The target is a SET domain-containing protein from the Parcubacteria group.

Target sequence: MNQKKDILKKLENTYCRLKPSPLHGIGVFAIRDIPKGTNVFSDDDSETIWTDKSEIKGIDPEIQKLYDDFGIIKNNKYGCPKNFNSMTIGWYLNESKKNPNMRCNKNYDLYSIRDIKKGEELTVDYSTFSD

Starting nanobody, numbered sequentially along the chain: QVQLQESGGGLVQPGGSLRLSCAASGRTFSNYPMSWFRQAPGKEREFVAVAYGYDGSTFYADSVQGRFTVSRDDAKNTVYLQMNSLKPEDTAVYYCAIIEVIGIRDKETYWGQGTQVTVSA

Co-folded model of the target and the binder:
């Protein structure tokens, strides 16, 4: 009972959703104003699995496309979710090198680095967590 | 075959207003984002505004927020850009664009040919 009420209250405070991106394919967009310094995905406990690229050589081309779309590249390895069918929307963040509004810290928390207006696409510089 | 045709550009004094129109043909685009971009001489094309279909939401580049209004008439397959309080910095070729998502990180963009807006004292 109390756990359900807490979940429903968290849902009321949702920051973002998926929408078509004018600059990319699918993007993550603010559904309300987000103050600078907000940990937008604070309850996302997704685990990143790291694999050597040689371990996935020669796989089904459709699965390779998933690695290409979502894989984090670091130290010549792919960082991937445990299950491509259960990714959180944070995996859909698009890159902006020129003017990102999100940053990934050492703990893979994603937080706003400036005020983000309702309707603005959330973007990150992929070099902060991907090669 | 998709065709986008912009109109309404011209010469205007600082502080003036213009209304751009972009009529789309070849397909119905009522569920697609319709947007405006602009390109000043020697600069890269930059995003100006977008009007989403179904939910009516809009978004604007910081440089035009509060001065420009994007709207659409889906019955006419047309997007508009009302530009108020124009500044010399708004001088550019304005392009209509319609966005079709074709992948998670990939889209197809249908572009118009552009219409010149010149803001000069």
């Amino acid at each position: 009972m109390n756990q359900k009420k807490d979940i429903l209250k968290k849902l009321e405070n949702t920051y973002c959703r998926l929408k078509p991106s004018p600059l990319h394919g699918i993007g993550v967009f603010a559904i309300r104003d987000i103050p600078k310094g907000t940990n937008v995905f604070s309850d996302d406990d997704s685990e990143t699995i790291w694999t050597d690229k040689s371990e996935i050589k020669g796989i089904d081309p459709e699965i390779q496309k998933l690695y290409d779309d979502f894989g984090i590249i670091k130290n010549n390895k792919y960082g991937c979710p445990k299950n491509f069918n259960s990714m959180t929307i944070g995996w859909y963040l698009n890159e902006s090198k020129k003017n990102p509004n999100m940053r990934c810290n050492k703990n893979y928390d994603l937080y706003s680095i400036r005020d983000i207006k309702k309707g603005e696409e959330l973007t990150v510089d992929y070099s902060t967590f991907s090669d | 075959q998709v065709q986008l045709q912009e109109s309404g550009g011209g010469l205007v004094q600082p502080g003036g207003s213009l209304r751009l129109s972009c009529a789309a043909s070849g397909r119905t685009f009522s569920n697609y984002p319709m947007s405006w971009f602009r390109q000043a001489p020697g600069k890269e094309r930059e995003f100006v505004a977008v009007a989403y279909g179904y939910d009516g939401s809009t978004f604007y580049a910081d440089s035009v927020q509060g001065r420009f209004t994007v709207s659409r008439d889906d019955a006419k397959n047309t997007v508009y850009l009302q530009m108020n309080s124009l500044k010399p910095e708004d001088t550019a070729v304005y392009y209509c664009a319609i966005i079709e998502v074709i992948g998670i990180r990939d889209k197809e963009t249908y572009w118009g040919q552009g219409t010149q807006v010149t803001v000069s004292a």

Every structure and outcome here is computed by a model, and none is measured in an assay.

What does G103P/I104M do in the nanobody's CDR3? The pair is predicted to be deleterious. Proline stiffens the backbone where glycine left it flexible, and methionine replaces a branched side chain. Neither the start nor this candidate docks convincingly, so no contacts explain the result.

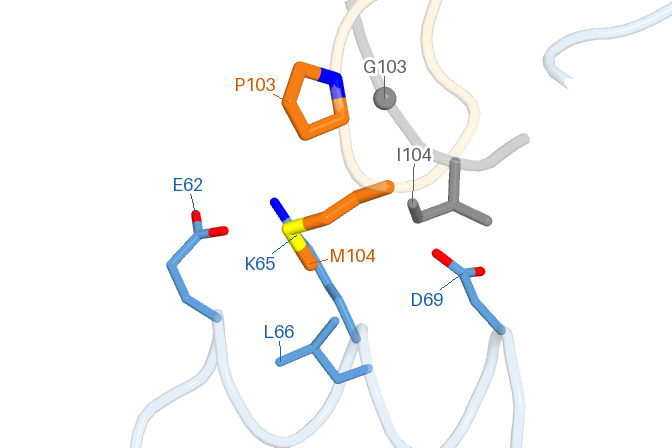
G103P/I104M near target E62, K65, L66 and D69, with the old binder laid onto the new pose, old side chains gray, new ones orange and target residues blue. The close-ups each come from a single predicted structure, whose polar contacts are dashed; the text goes by what most predictions agree on, which may be fewer bonds.

How does P33V/G103R fare, with one substitution in CDR1 and one in CDR3? The modelled interface deteriorates. The candidate trades a proline for valine and adds a long, positive side chain, but its placement is too uncertain to blame either.

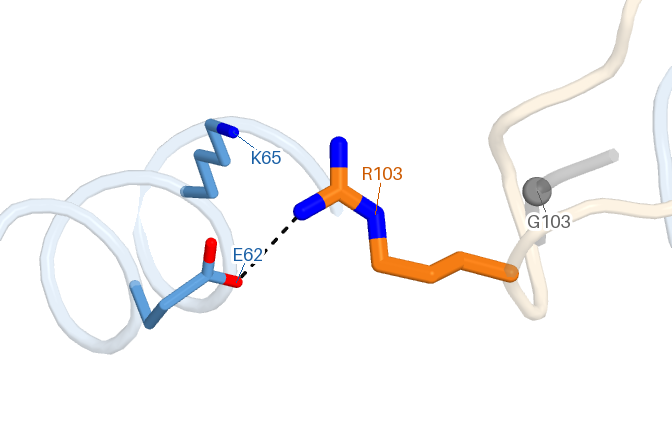
G103R with target E62 and K65.

What about P33H on its own? It is predicted to be damaging. CDR1 gains a larger, polar ring, and the model still cannot place the nanobody reliably.

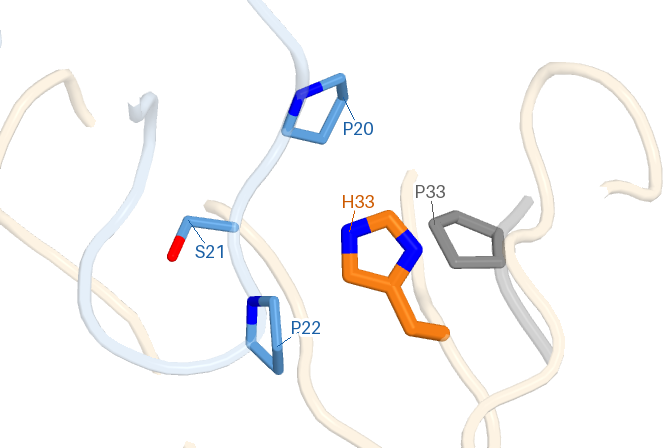
P33H with target P20, S21 and P22.

What comes of I99R/K107G? The prediction is unfavorable. Together these substitutions move a positive charge along CDR3, removing a hydrophobic side chain and adding a flexible glycine. With no dependable pose, the cause stays open.

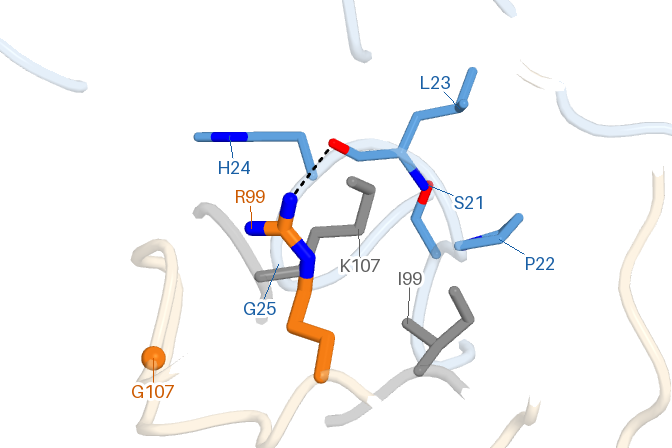
I99R/K107G beside target S21 through G25.

How does CDR2 respond to Y52H? The modelled interface deteriorates. Histidine is smaller than tyrosine and lacks its hydroxyl, but the docking is too uncertain to say whether that matters.

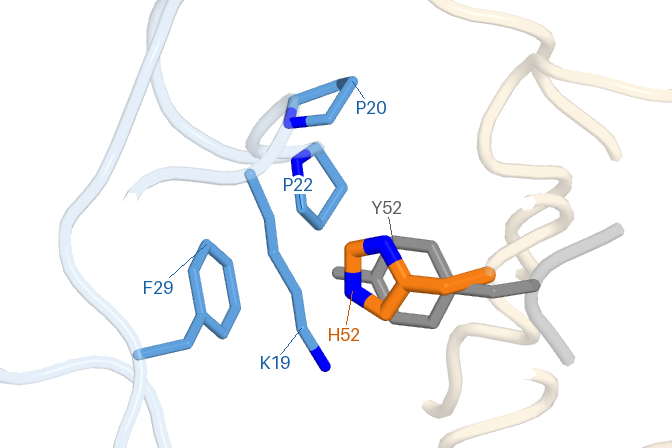
Y52H with target K19, P20, P22 and F29.

What happens with R105L in CDR3? This substitution is predicted to be deleterious. Leucine gives up arginine's charge and side-chain hydrogen bonding, and no trustworthy pose emerges. The starting nanobody remains the working design.

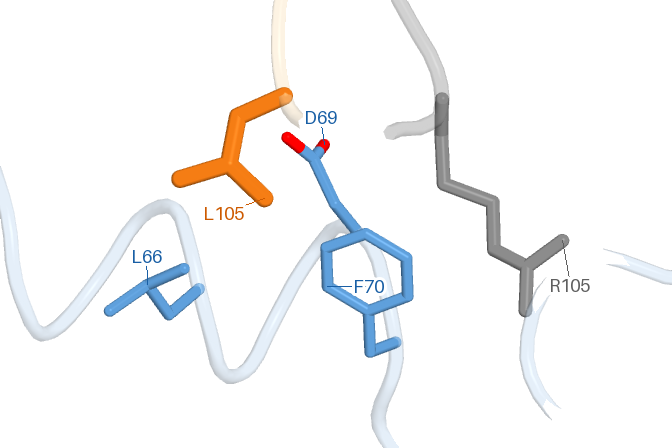
R105L near target L66, D69 and F70, with the old binder laid onto the new pose.

What does G103D do to the same loop? It is predicted to be beneficial, and the nanobody now settles into a credible pose. Where glycine had no side chain to offer, aspartate forms a salt bridge with K65 on a target helix. It also lies near the target's negative D69, but the attraction to lysine presumably outweighs that repulsion. Proline and arginine, tried here earlier alongside other substitutions, could not have made this bridge. G103D enters the working design.

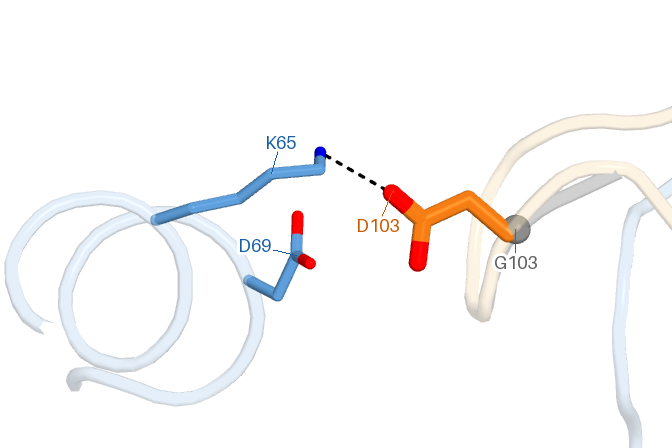
G103D with target K65 and D69.

And K107D, a few residues further along CDR3? The model finds it damaging. The binder's K107 lies against target P22, L23 and H24, and with aspartate in its place the pose becomes uncertain again. A short, negative side chain probably cannot cover that surface as lysine's long hydrocarbon stem does. The lysine stays.

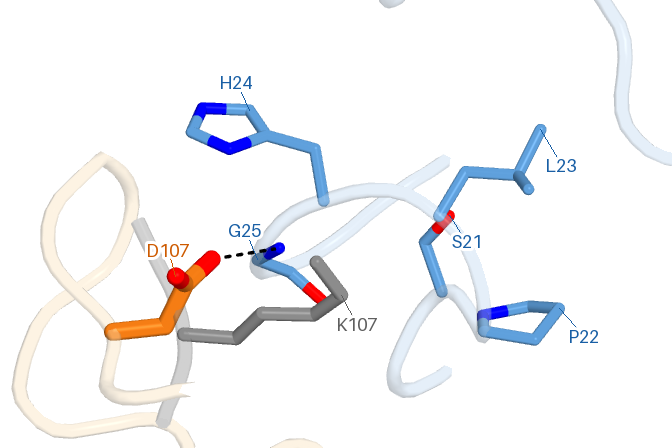
K107D beside target S21 through G25.

What is the effect of F59G in CDR2? The modelled interface improves. The phenylalanine rested on target loop residues G119 and E120, whereas glycine only grazes G119. Elsewhere, the binder's framework residues F37 and F47 gain contact with target P22 and L23, respectively, although its D62 comes near the similarly charged target E120. Removing the ring may let the framework settle against the P22–L23 turn. The substitution is kept.

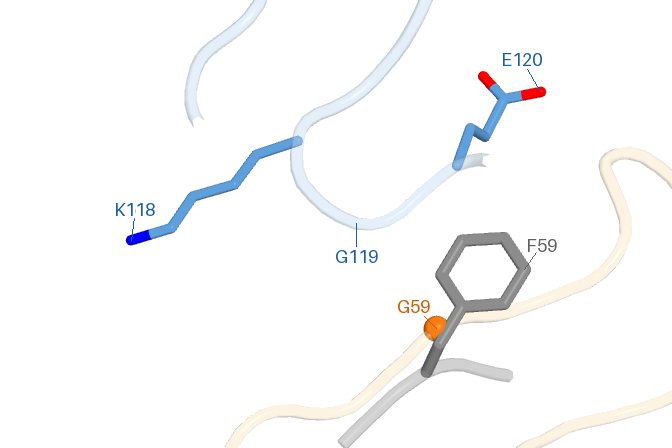
F59G with target K118, G119 and E120.

How does the working design take P33I/K107R? The pair is predicted to be advantageous. In CDR1, isoleucine touches target P20, as proline did. In CDR3, arginine keeps lysine's packing against target L23 and H24, adds a hydrogen bond to the backbone of L23 and pairs its own backbone with that of H24. The binder's Y54 also reaches target P20. The new hydrogen bonds are a plausible source of the gain, but neither substitution is tested alone. Both are carried forward.

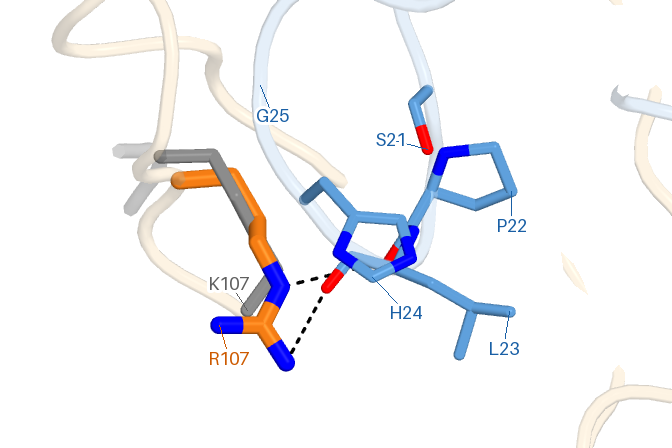
K107R beside target S21 through G25.

What follows from I102T/I104V in CDR3? The modelled interface improves. Binder position 102 has no consistent contact with the target before or after. At 104, valine preserves the backbone hydrogen bond to target I26 and the packing against F70 and Y92, and now also packs against I26 and D69. The smaller side chain may sit more snugly between strand and helices, even though the binder's R105 loses a hydrogen bond to target Y126. Threonine could contribute indirectly, so the credit goes to the pair, which joins the working design.

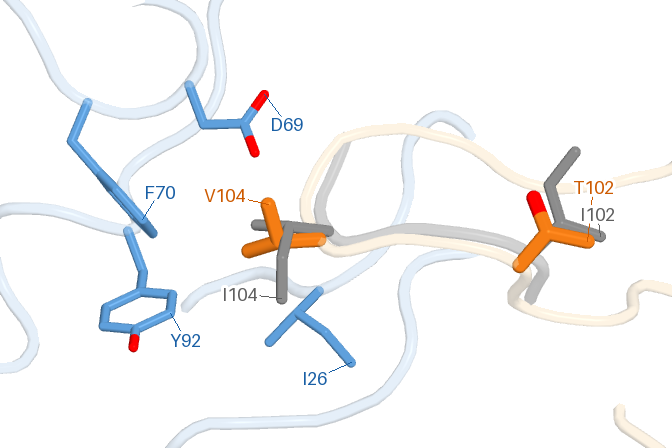
I102T/I104V with target I26, D69, F70 and Y92.

Where does V50Y/R107S lead? The combination is predicted to be deleterious. In CDR2, tyrosine keeps valine's contact with target P22, reaches F29 and hydrogen-bonds to the backbone of G119. Serine at 107 still touches target H24 and bonds to the backbone of G25, but gives up arginine's hold on L23.

The binder's I33 gains target S21 and P22, and its D55 forms a salt bridge with target K19. Against that, binder F37 and F47 lose target L23, and binder R105 loses its bond to the target's L93 backbone. Letting go of L23 may cost more than the additions supply. Neither substitution is kept.

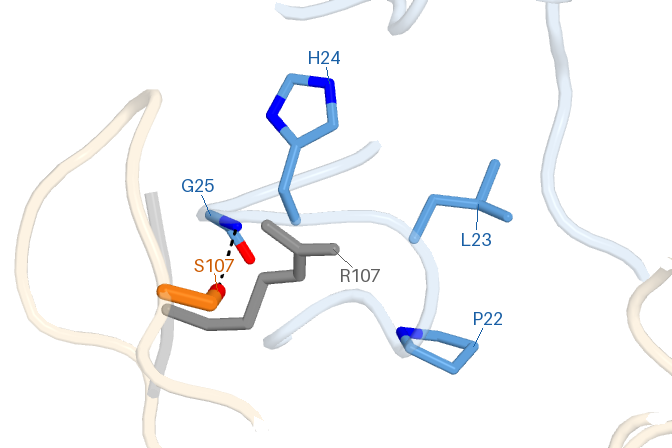
R107S with target P22, L23, H24 and G25.

What about Y52F/Y54L, both in CDR2? The modelled interface deteriorates sharply. Phenylalanine still lies against target K19 and P20 and adds F29, but lacks the hydroxyl and loses the hydrogen bond to the P20 backbone. Leucine at 54 loses tyrosine's contact with P20 and finds no lasting replacement. Both changes loosen the hold on the same proline, which may explain the large drop, and the tyrosines stay.

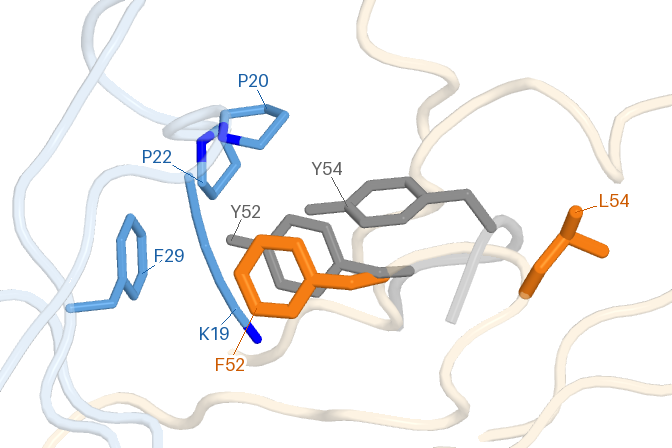
Y52F/Y54L with target K19, P20, P22 and F29.

How does Y52W/D106T compare with the working design? It is predicted to be strongly damaging. Tryptophan keeps the packing on target K19 and P20 and the hydrogen bond to the P20 backbone, and adds F29. In CDR3, D106 only brushed target H24 and G25, and threonine brushes G25 alone. The binder even gains contacts, through I33 and R107 with target P22 and through D55 with target K19.

The contacts do not explain this decline. The larger ring may fit poorly, or aspartate may help shape CDR3. The candidate is set aside.

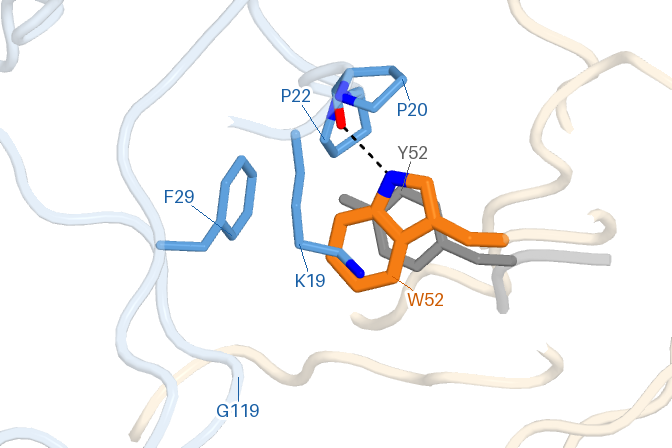
Y52W with target K19, P20, P22, F29 and G119.

What does V50Y do by itself? The modelled interface deteriorates. Tyrosine again packs against target P22 and F29 and bonds to the G119 backbone, while the binder's I33 gains P22. Nothing is visibly lost, so the contacts leave the cause unclear, though the ring may be too bulky for a place that valine fits. V50Y is thus unfavorable even without R107S, and the earlier result cannot be pinned on serine. Valine stays.

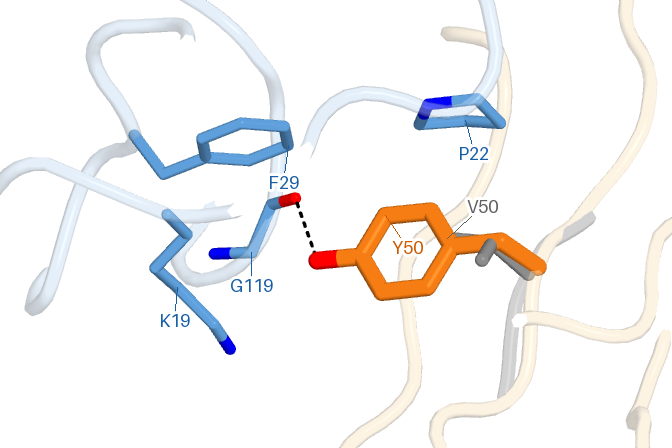
V50Y with target K19, P22, F29 and G119.

What happens with Y52F/R107Y? The pair is predicted to be highly deleterious. Phenylalanine at 52 touches target K19 and F29 but loses both the packing and the hydrogen bond at P20. Tyrosine at 107 reproduces arginine's contacts with target L23 and H24, including the bond to the L23 backbone.

Binder I33 gains target P22, and binder D55 and D106 form salt bridges with target K19 and K65, respectively, while binder R105 loses its bond to the target's L93 backbone. Position 52 is a reasonable suspect, since every candidate that replaces its tyrosine fares worse. The hydrogen bond cannot be the whole reason, because tryptophan retained it, and the large declines all involve a second substitution. This pair is not kept.

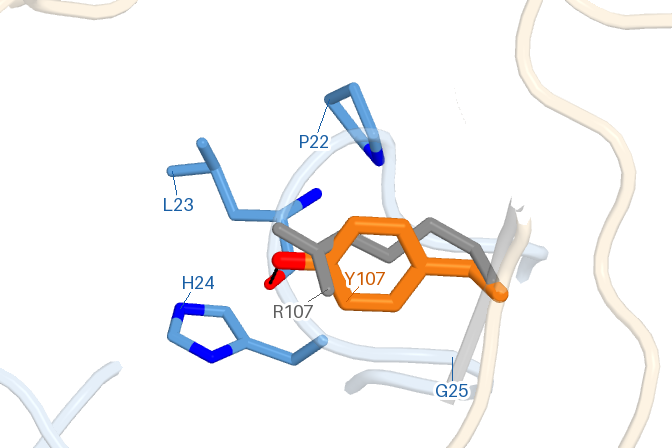
R107Y with target P22, L23, H24 and G25.

The best design overall carries P33I/F59G/I102T/G103D/I104V/K107R. Its modelled interface is far better than that of the start, and the model places it with confidence.

Final sequence: QVQLQESGGGLVQPGGSLRLSCAASGRTFSNYIMSWFRQAPGKEREFVAVAYGYDGSTGYADSVQGRFTVSRDDAKNTVYLQMNSLKPEDTAVYYCAIIEVTDVRDRETYWGQGTQVTVSA

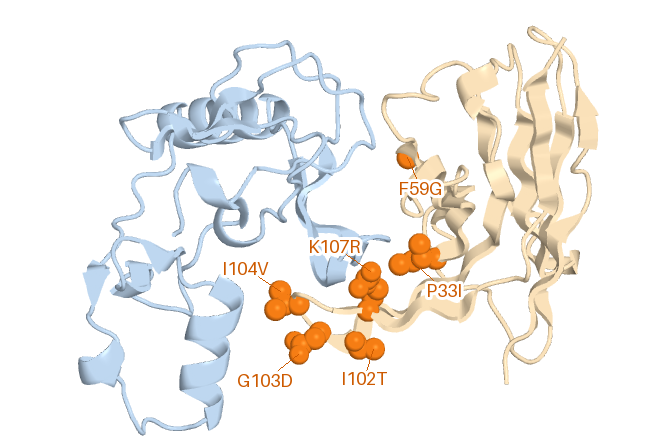
The whole final complex, with the target pale blue, the binder pale orange and the side chains that differ from the start as orange spheres.

The predictions favor a binder that wraps the target's stretch from K19 to I26. Hydrophobic side chains at binder positions 33, 37, 47, 50, 99 and 101 cover target P20, P22, L23 and I26. Tyrosines at binder 52 and 54 rest on target P20, with Y52 also bonding to its backbone, and binder S57 hydrogen-bonds to target K19. At 107 the favored residue is arginine, long enough to lie along target L23 and H24 while bonding to the L23 backbone.

On the neighboring helices, the predictions favor aspartate at binder 103, facing target K65. They also favor a compact hydrophobic residue at 104, which packs against target F70 and Y92 and pairs its backbone with I26. Arginine at 105 hydrogen-bonds to target N94 and to the backbones of D69, W91, Y92 and L93. At the edges, binder E44 and D62 form salt bridges with target K98 and R114, respectively, and binder Q65 touches target K117.

The predictions argue against a bulky ring at binder 50 or 59, an aspartate at 107, and replacing Y52 or R105. Added contacts are not enough on their own: every candidate that reaches target F29 from position 50 or 52 is predicted to do worse than the working design.